The target is a DNA-binding transcriptional regulator of the ArsR family from Actinomycetospora.

Target sequence: MGHGTDGNTPTLSKDAVDAVARTMHALSTPSRVHLLLRLREEARTVGELVADVGMEQSAVSHQLRVLRHLGLVVGERDGRQIRYRLHDEHVAQLLDEAVFHVEHLTTGRVDP

Starting minibinder sequence: SAIEVLLRGLAREEEPSAEAIERELVGVEDPFERESMVRLVLAMFRFFRMLLRERAAAERAASQ

Predicted structure:
Amino acid sequence: MGHGTDGNTPTLSKDAVDAVARTMHALSTPSRVHLLLRLREEARTVGELVADVGMEQSAVSHQLRVLRHLGLVVGERDGRQIRYRLHDEHVAQLLDEAVFHVEHLTTGRVDP
Amino acid sequence: SAIEVLLRGLAREEEPSAEAIERELVGVEDPFERESMVRLVLAMFRFFRMLLRERAAAERAASQ
């Protein structure tokens, strides 16, 4: 029951490629990165994020739903509110390395 | 490109080597920039591997 895969390079499924693309697009959006960095510091409710980032509540709620759908954040019920945090340490590591990279560019930032 | 290395590693479920990533950094000569790019690509790989594994596990459970 074997069949060869020689001559074909393994490829990601369409759904997997789409998931990767959507996540990368989300991470290129400054407002979403700002929300993620606040959550990197501490889990927060929508109200706390609104106070911190100065966005409208409906916009923050919308962005959090997108980030949750992408597997970047999770929400847990905390009384009458939902408290959001980064999904896990992989997201935290990704953000840390992105910040490290950007700080390097800012320091030596001359080039196109 | 570094993105192509990332996607290839994900398709093969093989973490790319630093050397493979560095080969894609043509024209990037600053050592700090090179190091930070390698670290970023590896962090991206590990995150997406986890994400894709979770999706696959969920799909297996749902196909009962």
């Amino acid at each position: 029951m074997g069949h060869g895969t020689d001559g074909n390079t393994p490829t990601l499924s369409k759904d997997a490629v789409d998931a990767v693309a959507r996540t990368m697009h989300a991470l290129s959006t400054p407002s979403r990165v700002h929300l993620l960095l606040r959550l990197r510091e501490e889990a927060r409710t929508v109200g706390e994020l609104v106070a911190d980032v100065g966005m409208e509540q409906s916009a923050v709620s919308h962005q959090l739903r997108v980030l949750r759908h992408l597997g970047l954040v999770v929400g847990e019920r905390d009384g009458r509110q939902i408290r959001y945090r980064l999904h896990d340490e992989h997201v935290a590591q990704l953000l840390d390395e992105a910040v490290f990279h950007v700080e390097h560019l800012t320091t030596g930032r001359v080039d196109p | 490109s570094a993105i192509e290395v990332l996607l290839r590693g994900l398709a093969r479920e093989e973490e790319p080597s630093a050397e493979a990533i560095e080969r894609e950094l043509v024209g990037v000569e600053d050592p700090f920039e090179r190091e930070s790019m390698v670290r970023l690509v590896l962090a991206m790989f590990r995150f997406f591997r986890m994400l894709l594994r979770e999706r696959a596990a969920a799909e297996r459970a749902a196909s009962q």

All structures and binding effects described here come from computation, not experiment.

## Positions 11 and 37

What happens when the starting binder's Ala11 changes to Val and Met37 to Phe?

The variant is predicted to bind worse. Ala11 lies against the target's Thr11 and Leu12, and Met37 against its His101. Both replacements are bulkier and might crowd these sites, but the variant cannot be placed reliably on the target. The starting design remains the baseline.

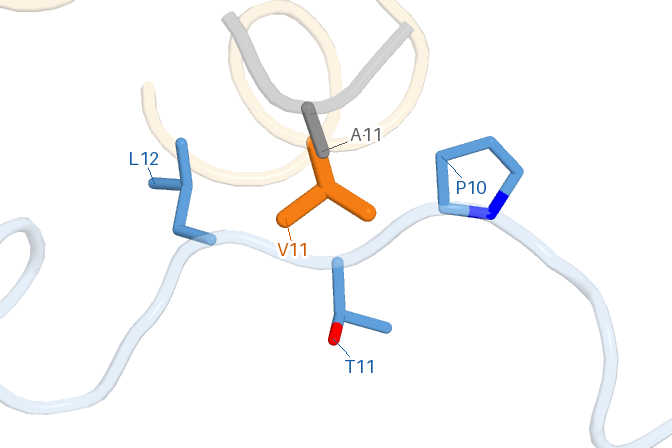
Ala11 to Val beside target Pro10, Thr11 and Leu12, with the old side chain gray, the new one orange and target residues blue. Only one of the repeated predictions is pictured each time, with dashes for its possible hydrogen bonds; some don't hold up in repeat predictions, and the text doesn't count them.

## Positions 10 and 51

How does the binder respond to Leu10 to Ala with Leu51 to Ala?

Predicted binding is far worse. Leu10, in the binder's first helix, rests on target Leu12, while Leu51, in its third, only grazes target Thr23 and Leu70. Shortening both removes hydrophobic surface that may support the interface or the binder's own fold. No dependable model of the complex emerges, and both leucines stay.

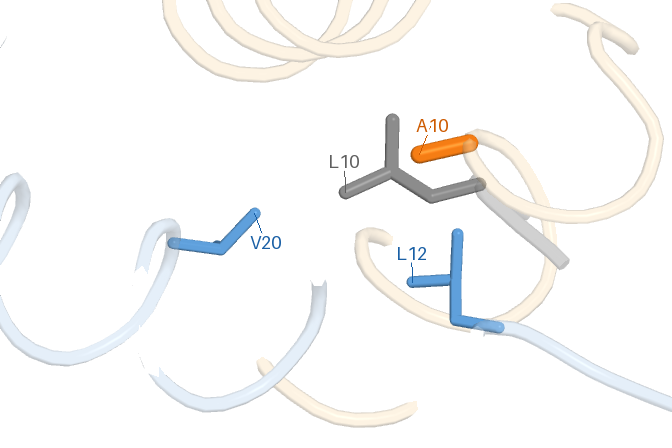
Leu10 to Ala, shown with target Leu12 and Val20.

## Positions 3 and 54

What is the effect of Ile3 to Val plus Glu54 to Leu?

The pair is predicted to destabilize the complex. Ile3 touches target Met24, and Glu54 sits near the similarly charged target Asp88. Leucine removes that charge, but any benefit may be outweighed by a greasy side chain in polar surroundings or by shortening Ile3. The variant's position on the target is uncertain, and the baseline stands.

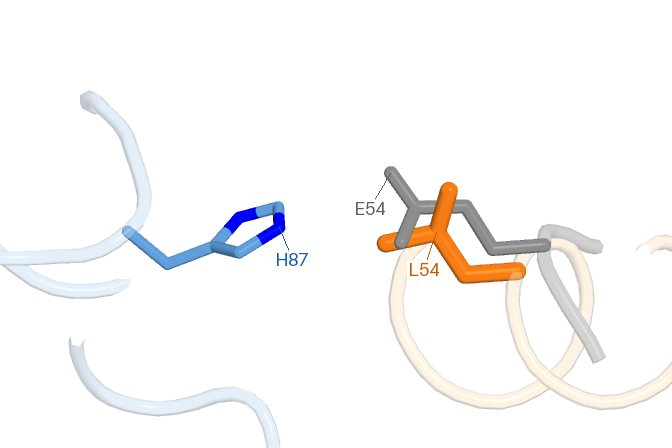
Glu54 to Leu near target His87.

## Position 7

Does Leu7 to Phe alter the binder's predicted affinity?

It stays about the same. Leu7 only brushes target Leu12 and Val20, whereas the larger ring settles against both, and binder Leu52 also reaches Val20. However, binder Ile3 loses target Met24, and binder Ala43 loses target Leu94. The gains and losses plausibly cancel, and Leu7 is retained.

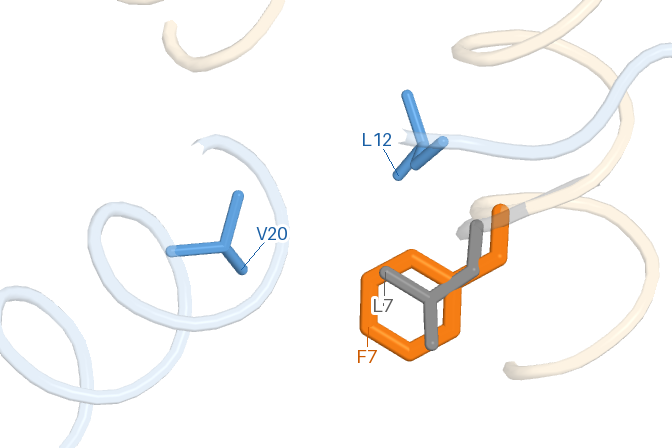
Leu7 to Phe with target Leu12 and Val20.

## Position 32

What follows from changing the binder's Phe32 to Asn?

Binding is predicted to be essentially unchanged. Phe32, in the third helix, leans on target His104, and the smaller, polar asparagine keeps that contact. This suggests that an aromatic ring is dispensable here. The mutation is not carried forward.

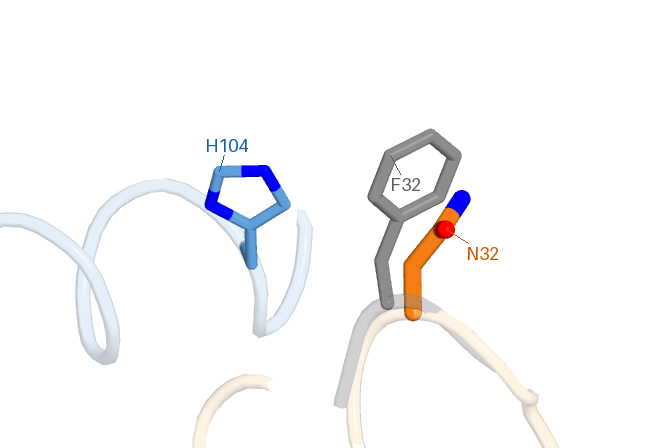
Phe32 to Asn next to target His104.

## Positions 12 and 48

How does the binder fare with Arg12 to Leu and Phe48 to Asn?

This variant is predicted to bind much worse. Arg12 contacts target Pro10, and Phe48 covers a largely nonpolar patch of target Val20, Thr23 and Met24. A small amide would cover that patch poorly, a plausible cause, although the two mutations cannot be separated and the variant has no reliable bound structure. Neither is kept.

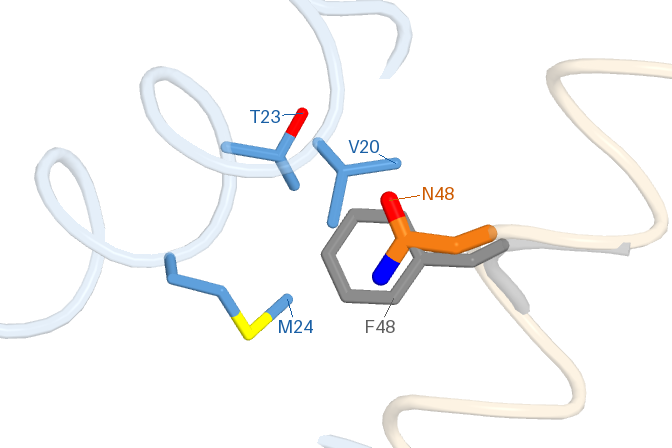
Phe48 to Asn at target Val20, Thr23 and Met24.

## Positions 47 and 50

What do Phe47 to Leu and Met50 to Arg do together in the binder?

They are predicted to stabilize the complex greatly. Phe47 contacts target Thr23, Leu72, His90, Val91 and Leu94; of these, leucine keeps Leu72 and His90. Arg50 preserves methionine's contacts with target His87 and His90, and adds a salt bridge to Asp88 and hydrogen bonds to His87 and the Gly71 backbone.

Elsewhere, binder Leu51 settles against target Thr23 and Gly71, and binder Glu54 no longer sits close to Asp88, while binder Ile3 and Arg39 lose target Met24 and Phe100, respectively. Arginine's polar network is an attractive explanation, but neither mutation is tested alone. Both enter the new baseline.

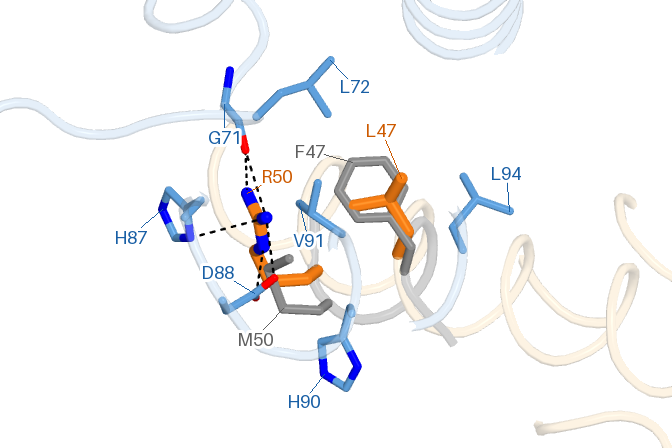
Phe47 to Leu and Met50 to Arg among target Gly71, Leu72, His87, Asp88, His90, Val91 and Leu94.

## Positions 7 and 14

What comes of combining Leu7 to Arg with Glu14 to Lys in the binder?

A large loss of binding is predicted. In this baseline Leu7 rests against target Leu12, which arginine scarcely reaches. Position 14, in a binder loop, makes no lasting target contact with either side chain. Since phenylalanine is tolerated at position 7, placing a charge in a hydrophobic spot may be the problem, though the charge reversal at 14 could contribute. Both mutations are dropped.

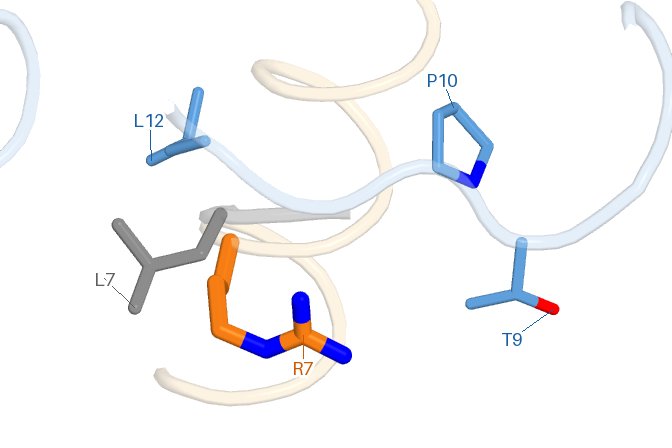
Leu7 to Arg beside target Thr9, Pro10 and Leu12.

## Position 14

What does the binder's Glu14 to Asn do on its own?

It makes little difference to predicted binding. Neither side chain holds a steady contact with the target, so the negative charge appears unnecessary. That points toward Arg7 as the previous variant's problem, without clearing Lys14, since removing a charge differs from reversing it. The baseline keeps Glu14.

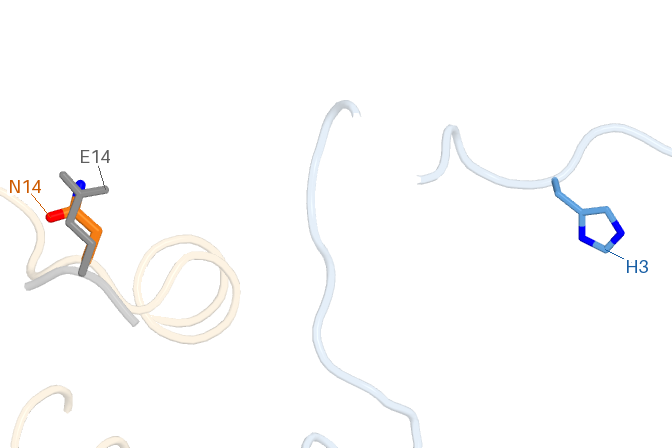
Glu14 to Asn, drawn with target His3.

## Position 54

How does shortening the binder's Glu54 to Asp affect the complex?

The variant is predicted to bind better. In the baseline, Glu54 forms a hydrogen bond with target His87, whereas aspartate carries the same charge on a shorter arm and only just reaches that residue. The contacts do not explain the gain, and they show that losing a modelled hydrogen bond need not be costly. Asp54 joins the baseline.

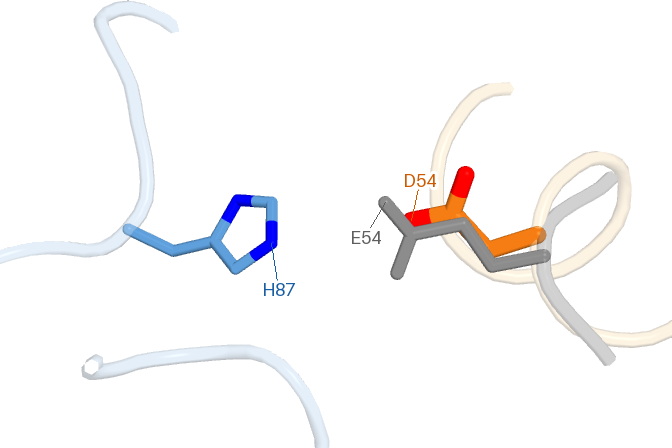
Glu54 to Asp beside target His87.

## Positions 43 and 52

What results from Ala43 to Trp together with Leu52 to Phe in the binder?

The mutations are predicted to destabilize the complex severely. Ala43 fits against target Gln93 and Leu94, and Leu52 against target Ala16. Tryptophan probably needs much more room than alanine's site offers, and phenylalanine may add crowding. With no trustworthy bound structure for the variant, this remains an inference. The baseline is unchanged.

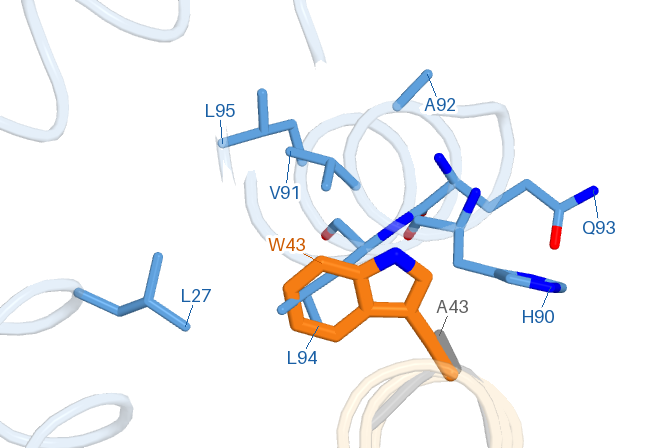
Ala43 to Trp, overlaid on the earlier design's pose, with target Leu27 and His90 through Leu95.

## Positions 10 and 47

How does the binder handle Leu10 to Phe paired with Leu47 to Ala?

Predicted binding falls sharply. Leu10 contacts target Leu12, and Leu47 contacts target Leu72 and His90; where their replacements sit is uncertain. Alanine may leave a gap that either leucine or phenylalanine can fill at 47, while a ring at 10 may fit poorly. Either mutation could be responsible, so both are left behind.

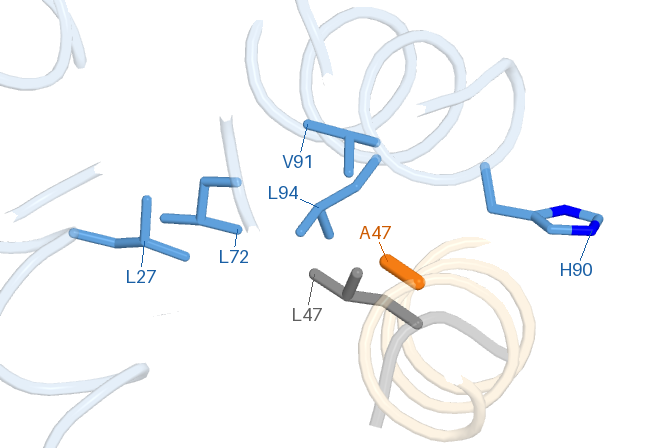
Leu47 to Ala among target Leu27, Leu72, His90, Val91 and Leu94.

## Positions 43 and 55

What if the binder's Ala43 to Trp is instead paired with Arg55 to Phe?

This combination is also predicted to bind far worse. Arg55 touches target Ala19 and lies near the positive target Arg22, so removing its charge might seem helpful. However, tryptophan again replaces the small residue facing target Gln93 and Leu94, and again no reliable placement is found. The shared Trp43 is the likeliest cause, leaving the effect of Phe55 unknown. Neither mutation is adopted.

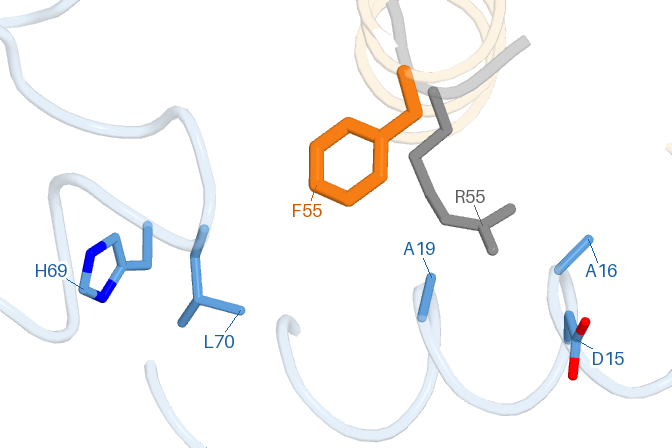
Arg55 to Phe, overlaid on the earlier design's pose, with target Asp15, Ala16, Ala19, His69 and Leu70.

## Position 44

Does swapping the binder's Met44 to Ile matter?

Yes, it is predicted to destabilize the complex. Both hydrophobic side chains touch target Leu94, so the contacts alone do not account for the loss. Flexible, unbranched methionine may fit more comfortably than isoleucine, which branches close to the backbone. Met44 stays.

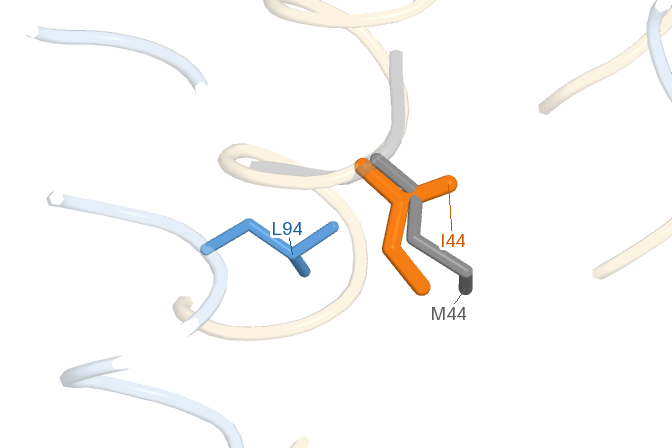
Met44 to Ile against target Leu94.

## Positions 32 and 51

Where do Phe32 to Leu and Leu51 to Ile take the binder?

Together they are predicted to improve binding. In this baseline Phe32 touches target Phe100 and His104, and leucine keeps only His104. Ile51 retains target Thr23 but gives up Gly71, and binder Met37 loses target His101. These lost contacts offer no explanation for the gain, and neither mutation can be credited separately. Both are carried into the baseline.

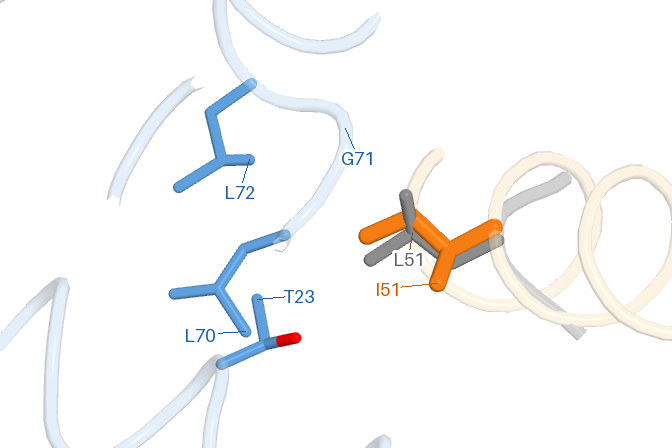
Leu51 to Ile near target Thr23, Leu70, Gly71 and Leu72.

## Positions 39 and 54

What is the outcome of the binder's Arg39 to Asn with Asp54 to Glu?

The variant is predicted to bind worse. Asparagine still touches target Glu97 but cannot form arginine's salt bridge with it. Glu54 regains the hydrogen bond to target His87, yet reverses a mutation that earlier improved predicted binding. Both may contribute to the loss, and the baseline stands.

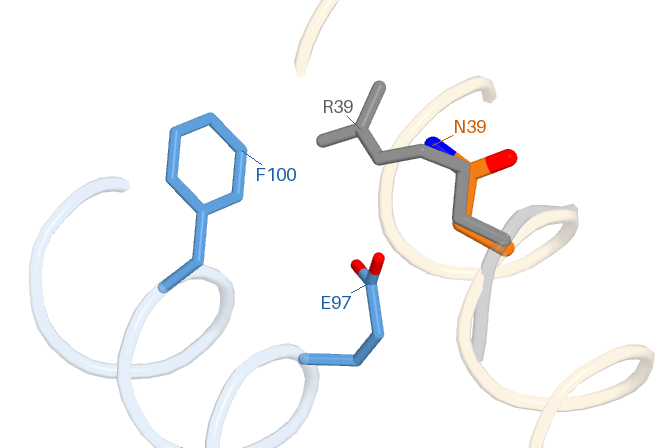
Arg39 to Asn with target Glu97 and Phe100.

## What the predictions favor

The best design carries Phe32 to Leu, Phe47 to Leu, Met50 to Arg, Leu51 to Ile and Glu54 to Asp. Its interface is modelled with confidence, and it is predicted to bind far better than the starting binder.

Final sequence: SAIEVLLRGLAREEEPSAEAIERELVGVEDPLERESMVRLVLAMFRLFRRILRDRAAAERAASQ

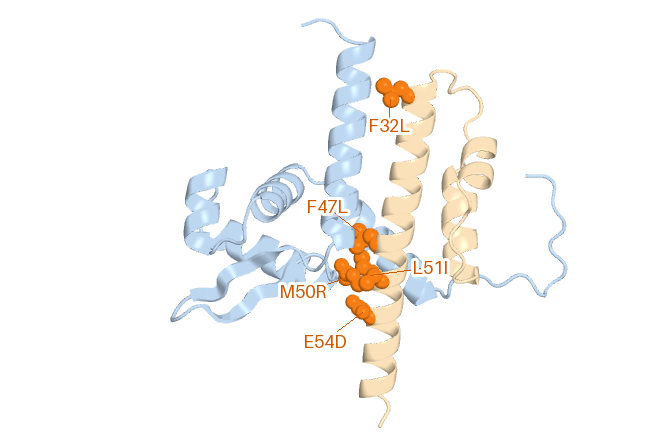
The whole final complex, with the target pale blue, the binder pale orange and side chains that differ from the start shown as orange spheres.

The binder's third helix carries most of the interface, and the predictions favor a hydrophobic face along it: Met44 against target Leu94, Leu47 against Leu72, His90 and Val91, Phe48 over Val20, Thr23 and Met24, and Ile51 beside Thr23. Position 43 appears to need a small side chain, while position 32 does without an aromatic ring. In the first helix, the favored design keeps a hydrophobic residue at 7, and Leu10 and Ala11 against the target's loop around Leu12.

Around this face, the predictions favor charges that complement the target's acids, with Arg50 reaching Asp88, His87 and the Gly71 backbone, and Arg39 reaching Glu97. At position 54, aspartate is preferred to glutamate.

The predictions argue against isoleucine at 44 and, on the less certain evidence of paired mutations, against tryptophan at 43, a charge at 7, alanine at 10, 47 or 51, and asparagine at 39 or 48. They favor side chains whose size and chemistry suit each site over simply adding contacts.